# Side-chain swaps in an antibody Fv against a DUF5615 domain-containing protein

The target was a DUF5615 domain-containing protein from Cyanophyceae.

Target sequence: MKIWVDAQPPPTLANWLSDTFSVEAYALRELSLRDAKDIEIFEAARSEGAIILTKDSDFIDLVCRLGIPPQILWLTCGNVTNRNLRQLLMLTLPEALEQLNQEMMMIEIGNINS

Starting Fv, numbered sequentially along each chain: VH: QVQLVQSGAEVKKPGSSVKVSCKASGGTSNRYTISWVRQAPGQGLEWMGWIIVIHGFKNYAQKFQGRVIITADESSNTAYMELNSLKSEDTAVYYCAKSPGKTFNDRIRDLSILMEIWGQGTMVTVSS VL: DIVLTQTPLSLPVSLGDQASISCRSSQSLLSSNGKNSLHWYLQKPGQSPKLLIYKVSNRASGVPDRFSGSGSGTDFTLKISRVEAEDLGVYFCSQDYNYTEHTFGAGTKLELK

This is the structural model for those sequences.
Amino acid sequence: MKIWVDAQPPPTLANWLSDTFSVEAYALRELSLRDAKDIEIFEAARSEGAIILTKDSDFIDLVCRLGIPPQILWLTCGNVTNRNLRQLLMLTLPEALEQLNQEMMMIEIGNINS
Amino acid sequence: QVQLVQSGAEVKKPGSSVKVSCKASGGTSNRYTISWVRQAPGQGLEWMGWIIVIHGFKNYAQKFQGRVIITADESSNTAYMELNSLKSEDTAVYYCAKSPGKTFNDRIRDLSILMEIWGQGTMVTVSS
Amino acid sequence: DIVLTQTPLSLPVSLGDQASISCRSSQSLLSSNGKNSLHWYLQKPGQSPKLLIYKVSNRASGVPDRFSGSGSGTDFTLKISRVEAEDLGVYFCSQDYNYTEHTFGAGTKLELK
Repeated sequence: MKIWVDAQPPPTLANWLSDTFSVEAYALRELSLRDAKDIEIFEAARSEGAIILTKDSDFIDLVCRLGIPPQILWLTCGNVTNRNLRQLLMLTLPEALEQLNQEMMMIEIGNINS
Repeated sequence: QVQLVQSGAEVKKPGSSVKVSCKASGGTSNRYTISWVRQAPGQGLEWMGWIIVIHGFKNYAQKFQGRVIITADESSNTAYMELNSLKSEDTAVYYCAKSPGKTFNDRIRDLSILMEIWGQGTMVTVSS
Repeated sequence: DIVLTQTPLSLPVSLGDQASISCRSSQSLLSSNGKNSLHWYLQKPGQSPKLLIYKVSNRASGVPDRFSGSGSGTDFTLKISRVEAEDLGVYFCSQDYNYTEHTFGAGTKLELK
């Protein structure tokens, strides 16, 4: 399972995901996509079968209009520390990845009250 | 126990517009999708589009792009489909349909467009 | 557009018969995850459609186990092991592959001989 981490999440998150879960995670700069437009990232992820992990609702709008692939992990937790983000993902990512394996277009990961 | 209740039948003239409402009740989640499907007399089913009620993200079938407007009011659990520039071939029963609206826990929310629960249908007749 | 072709268009049966309805897709509905986005609906006369089977073989809530679905890629089948009077109506297959296009088959009318 390939996960591409968008610029809004911390740049070290991709390495932590790869180390913590059985996933192949990359930051966009590792893919030479650091300065690419959202549509370019979206189309590249489609070609590579990657999941986009993002806080950016523009990727949600793209997948709603253009369809899967790629699938989207959408973070709606707001601005949190790297530690709190990692704790949230420890609680949520195993189940979220299972649901993406069931062909969900998008999984939203947020705080309890959002 | 989940119910979709649509607005009543309408008779319209060509060139006018219609707006059909679809109110969801009896559910426990506000994280669901409403799809719109129509059926002309004696014919099959034709998808028009869907909307994610809480977020307002939507997709329209290409055939209806530019004529259909799908909206939602999260606070009243009501979705709307407006079809403009009506023609006689738009005479049909218009259905709304709701996705399951499941959450796995308080932090993980999925999107589904599965048409699990259907409204009763709204007959729209376009005649001069 | 993904075209779904149902056969037969009309299926006369006696109560207690087996029934089999075919749905063929103009392109594969199989994703890289091994899932197929193919669903079945029943519309009884004067009623809204009702979900029967989703993602090929999963029965919706309250659907009896005499209904089963199978298939993959382009070829899908709905089977009814013993037809009951409440099963009569029009059966539609549908697809929602990649979430941007929904299409339906033309329907198969299950009716008494």

All structures and binding effects were computed rather than measured, and the predictions may be mistaken.

Variant 1. The light-chain swap Y99L, in CDR-L3, was predicted to leave binding about the same. The tyrosine had rested against target I68 and M105 and hydrogen-bonded to the backbone of E103 and M105. Leucine lost those bonds but kept I68 and reached M106. New contacts elsewhere, including heavy-chain F57 with target S57, may have offset the loss. The starting design remained the baseline.

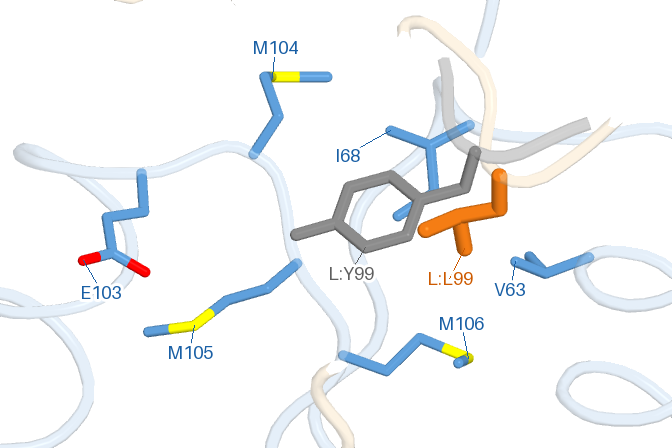
Light-chain Y99L near target I68, E103, M105 and M106, with the old side chain gray, the new one orange and target residues blue. Throughout, dashed lines are the polar contacts of just the one model drawn; only those that persist from model to model count as bonds in the text.

Variant 2. Heavy-chain D110A, in CDR-H3, was predicted to boost binding. Aspartate had lain against target M104, whereas alanine touched both M104 and Q99. Nearby, heavy-chain D106 traded its packing against target I112 for a backbone hydrogen bond with it. A small nonpolar group probably suited the methionine better than a carboxylate, which is costly to shield from water. This variant became the baseline.

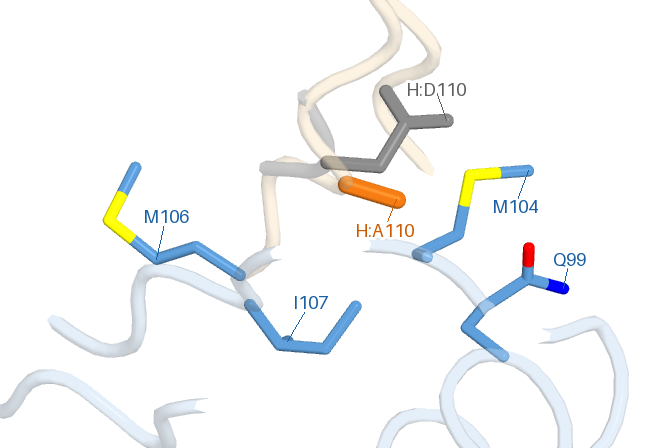
Heavy-chain D110A with target Q99, M104, M106 and I107.

Variant 3. Together, heavy-chain N105Q in CDR-H3 and light-chain K35Y in CDR-L1 were predicted to boost binding. The asparagine had grazed target L91, and glutamine only brushed L91 and T92. The lysine had contacted target E103, while tyrosine covered both Q102 and E103. The ring's broader surface may have helped, but this comparison could not separate the swaps. Both entered the baseline.

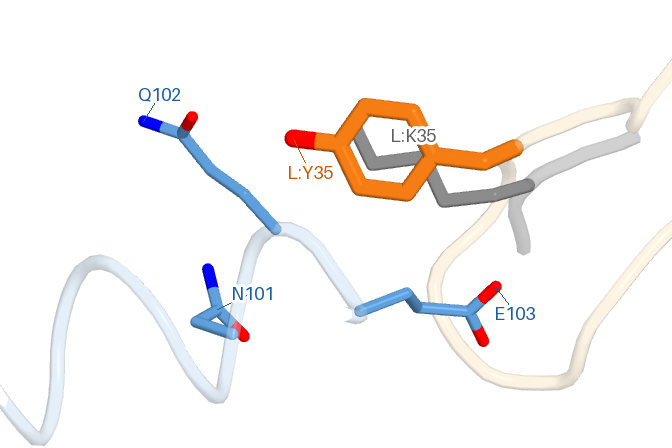
Light-chain K35Y with target N101, Q102 and E103.

Variant 4. Heavy-chain D106P, in CDR-H3, was predicted to diminish binding. The backbone hydrogen bond to target I112 disappeared, and proline made no lasting contact with the target. Proline lacks an amide hydrogen and restricts the backbone, either of which could have disrupted that pairing. Its heavy-chain neighbours Q105 and R107 gained contacts, apparently without compensating. The baseline was retained.

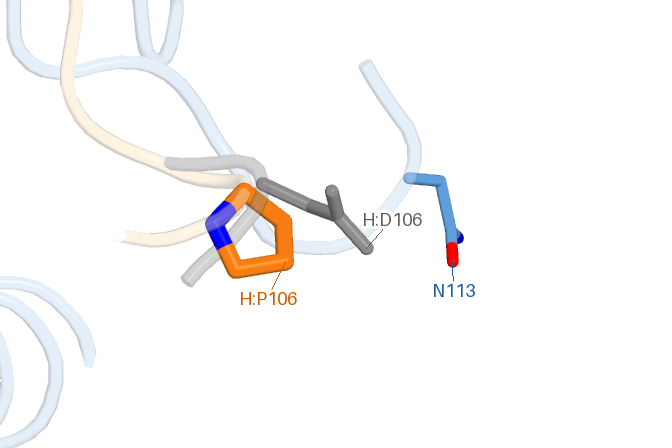
Heavy-chain D106P beside target N113.

Variant 5. Replacing heavy-chain Q105 with methionine (Q105M) was predicted to diminish binding. Methionine settled against target L91 and E95, where glutamine had made only glancing contact with L91 and T92. However, heavy-chain R31 lost target I112, and heavy-chain A110 lost Q99. The added packing may have come at the expense of fit elsewhere, and the swap was dropped.

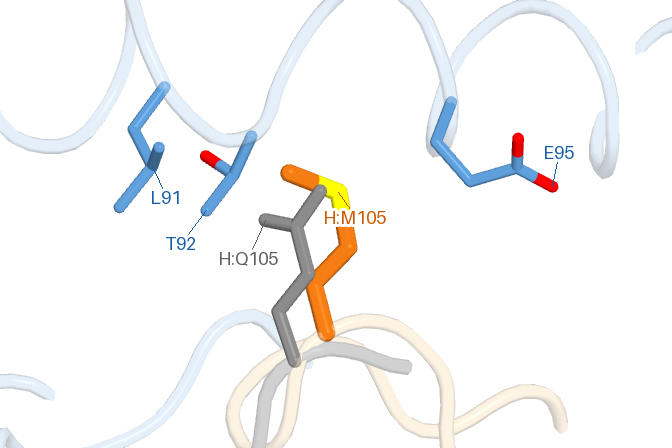
Heavy-chain Q105M with target L91, T92 and E95.

Variant 6. In CDR-H2, heavy-chain W50L was predicted to diminish binding. Tryptophan had spanned target C64 and M105, but leucine held neither and the pose shifted. Heavy-chain I52 took up contact with C64, while light-chain S31 lost its hydrogen bond to target E103. The large ring probably filled a space that a smaller hydrophobic group could not. W50 stayed in the baseline.

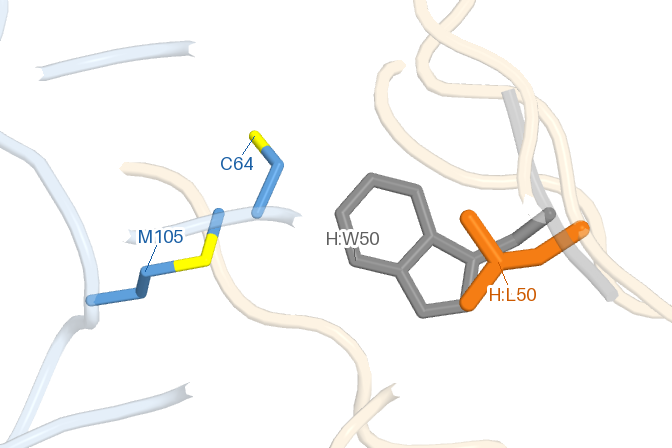
Heavy-chain W50L with target C64 and M105.

Variant 7. The light-chain pair S31N in CDR-L1 and Y99K in CDR-L3 was predicted to have little effect on binding. Asparagine preserved the serine's hydrogen bond and packing with target E103. Lysine kept the tyrosine's contacts with target I68 and M105, and replaced its hydrogen bond to the E103 backbone with a salt bridge to that side chain. Each seemed to fill its predecessor's role, and neither was adopted.

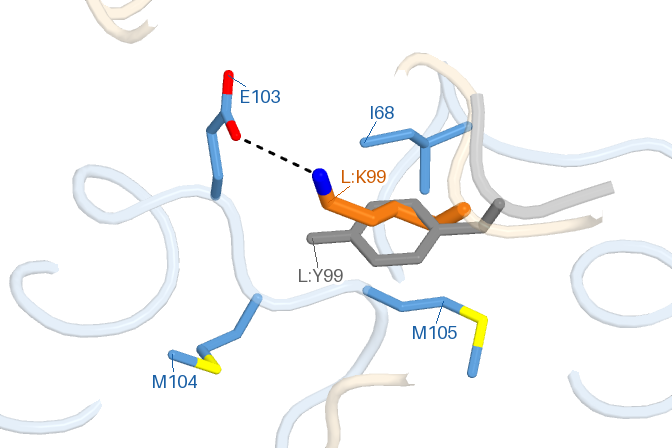
Light-chain Y99K with target I68, E103, M104 and M105.

Variant 8. Light-chain S31T was predicted to diminish binding. Despite retaining a hydroxyl, threonine lost both the hydrogen bond and the packing with target E103. Light-chain N33 also lost its bond to the backbone of target N101. Branching close to the backbone may have prevented the geometry available to serine and asparagine. The baseline kept serine.

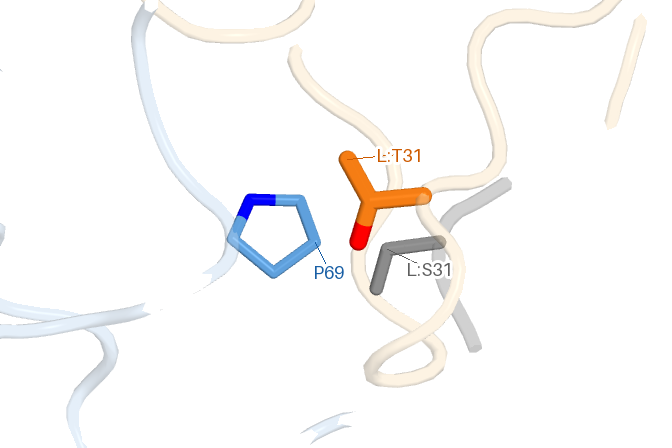
Light-chain S31T near target P69, with the old binder superimposed on the new pose.

Variant 9. At the same position, light-chain S31L was predicted to diminish binding. Leucine still touched target E103 but could not hydrogen-bond to it, and light-chain Y35 lost contact with target Q102. Alongside the preceding variants, this suggested that the site preferred a polar group able to reach the glutamate. The swap was discarded.

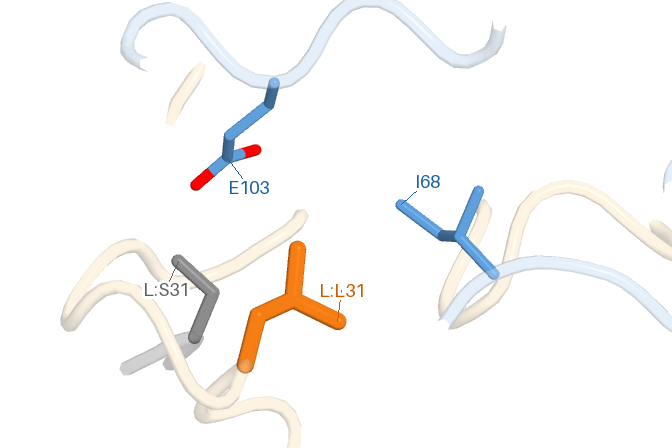
Light-chain S31L with target I68 and E103.

Variant 10. Combining heavy-chain R107Y and I108V in CDR-H3 was predicted to diminish binding. Tyrosine kept the arginine's contact with target T92 and its backbone bond with G110, and added L91. Valine retained the isoleucine's contact with target T92 but exchanged E95 for A96. Heavy-chain R31 lost target I112. The cost could not be assigned to either swap from this variant alone, and the baseline stood.

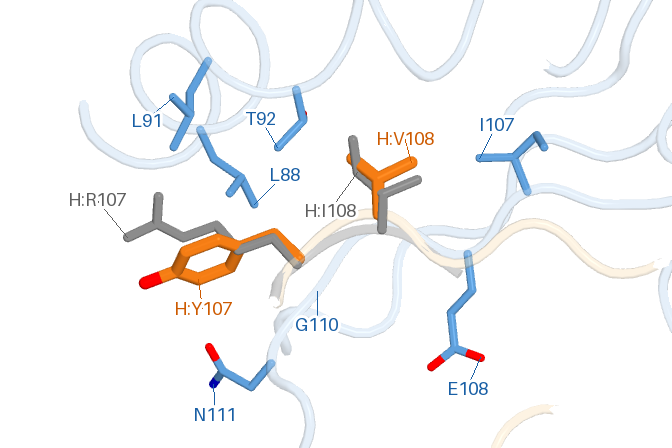
Heavy-chain R107Y and I108V with target L88, L91, T92, E108 and G110.

Variant 11. Heavy-chain D106N with light-chain T100S, in CDR-L3, was predicted to diminish binding sharply. Asparagine lay against target N113 and lacked the aspartate's backbone bond with I112. Threonine had packed against target L66, whereas serine, one methyl group smaller, only skimmed R65, L66 and G67. Loosening two separate parts of the interface may explain the large effect, although their shares were unresolved. Neither swap was kept.

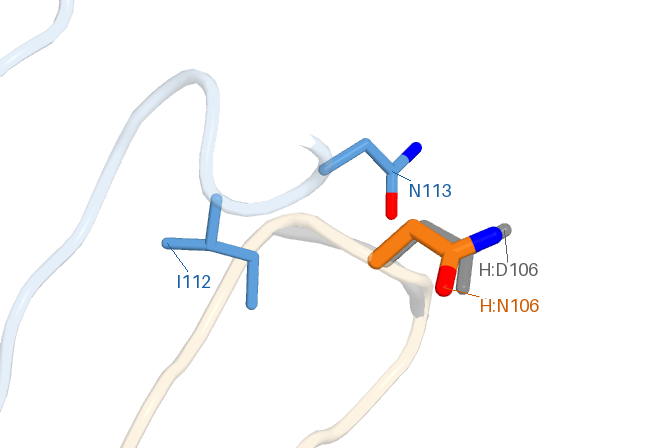
Heavy-chain D106N with target I112 and N113.

Variant 12. On its own, heavy-chain R107Y was predicted to diminish binding. Tyrosine preserved the backbone bond with target G110 and extended the arginine's packing from T92 to L88 and L91, while heavy-chain R31 again lost target I112. These contacts did not clearly explain the decline. The swap could nevertheless account for the result of variant 10, leaving the effect of I108V uncertain. R107 was retained.

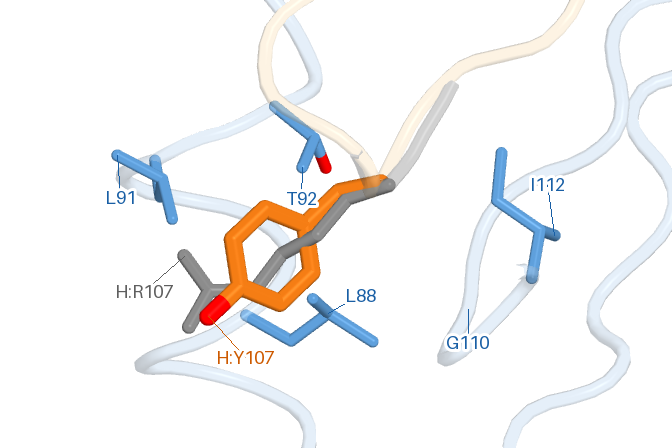
Heavy-chain R107Y with target L88, L91, T92, G110 and I112.

Variant 13. The heavy-chain swaps W50V and N59W, both in CDR-H2, were predicted to diminish binding. Valine lost the original tryptophan's contacts with target C64 and M105. The new tryptophan leaned on target R65, where asparagine had only grazed C64 and R65. The surrounding changes mirrored those of W50L, suggesting that a ring at position 59 did not substitute for one at 50. The baseline was unchanged.

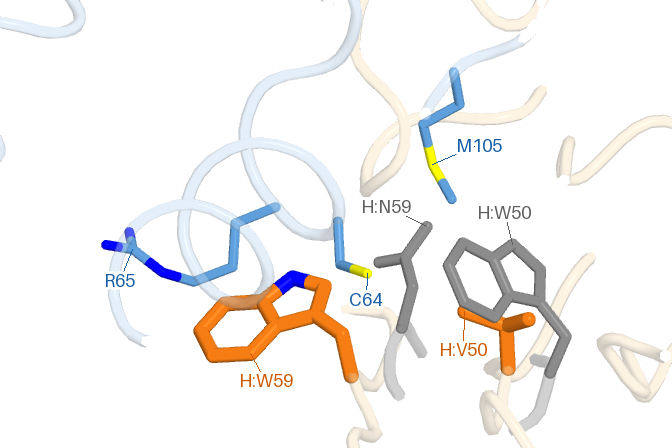
Heavy-chain W50V and N59W with target C64, R65 and M105.

Variant 14. Heavy-chain R109W, in CDR-H3, was predicted to boost binding substantially. Arginine had formed a salt bridge with target E108 and touched I112. Tryptophan gave up both, kept the backbone hydrogen bond with E108, and packed against M106 and E108. Heavy-chain T103 picked up target I112, and heavy-chain R107 regained L88. Covering this strand with a broad ring probably outweighed the ion pair, especially as heavy-chain R31 still supplied a salt bridge to E108. This variant became the baseline.

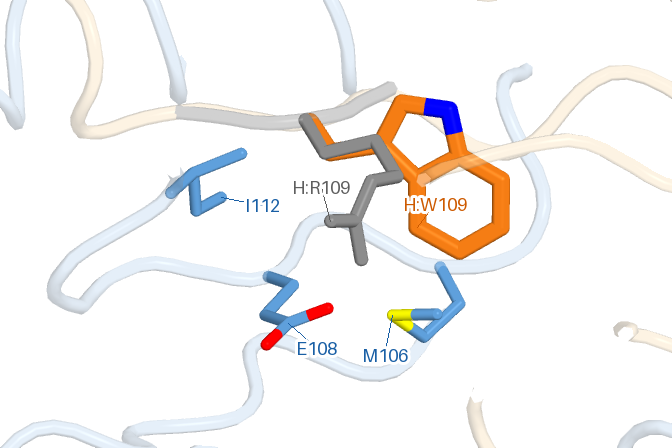
Heavy-chain R109W with target M106, E108 and I112.

Variant 15. The reversion heavy-chain Q105N was predicted to leave binding essentially unchanged. In this baseline, glutamine hydrogen-bonded to the backbone of target L91, which the shorter asparagine only brushed. Meanwhile, heavy-chain W109 gained contact with target I112. The tolerance for either amide hinted that light-chain K35Y had driven the gain in variant 3, although the background now differed. Q105 was retained.

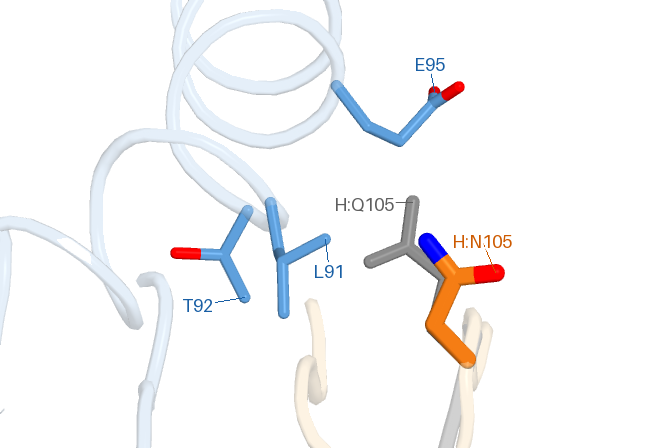
Heavy-chain Q105N with target L91, T92 and E95.

The best design overall was variant 14, which carried heavy-chain N105Q, R109W and D110A and light-chain K35Y. It was predicted to bind far better than the starting Fv.

Final sequence: VH: QVQLVQSGAEVKKPGSSVKVSCKASGGTSNRYTISWVRQAPGQGLEWMGWIIVIHGFKNYAQKFQGRVIITADESSNTAYMELNSLKSEDTAVYYCAKSPGKTFQDRIWALSILMEIWGQGTMVTVSS VL: DIVLTQTPLSLPVSLGDQASISCRSSQSLLSSNGYNSLHWYLQKPGQSPKLLIYKVSNRASGVPDRFSGSGSGTDFTLKISRVEAEDLGVYFCSQDYNYTEHTFGAGTKLELK

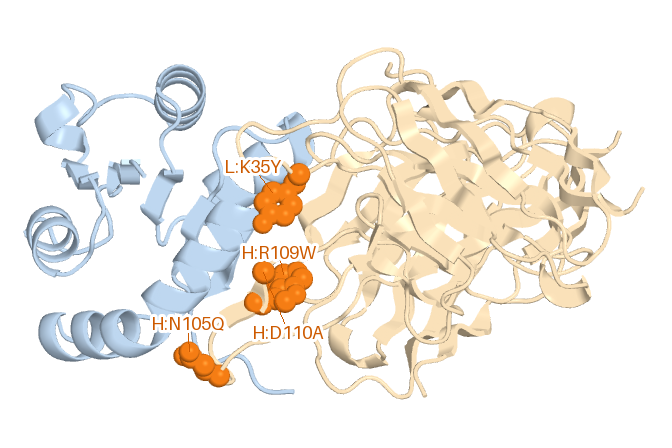
The final complex, with the target pale blue, the binder pale orange and side chains that differ from the start as orange spheres.

Against this target, the predictions favored a CDR-H3 that paired through its backbone with target M106, E108, G110 and I112, using heavy-chain L111, W109, R107 and D106, respectively. The clearest gains came from a large aromatic at heavy-chain 109, over target M106 and E108, and a small nonpolar residue at heavy-chain 110, beside target M104. Tryptophan was preferred at heavy-chain 50, against target C64 and M105. Around target Q102 and E103, the predictions favored a hydrogen-bonding serine at light-chain 31 and, less certainly, tyrosine at light-chain 35. Light-chain 99 was more permissive, and heavy-chain 105 accepted either amide.

The predictions argued against smaller aliphatic residues at heavy-chain 50, methionine at 105, proline at 106 and tyrosine at 107. They also disfavored threonine or leucine at light-chain 31 and, most strongly, heavy-chain D106N combined with light-chain T100S.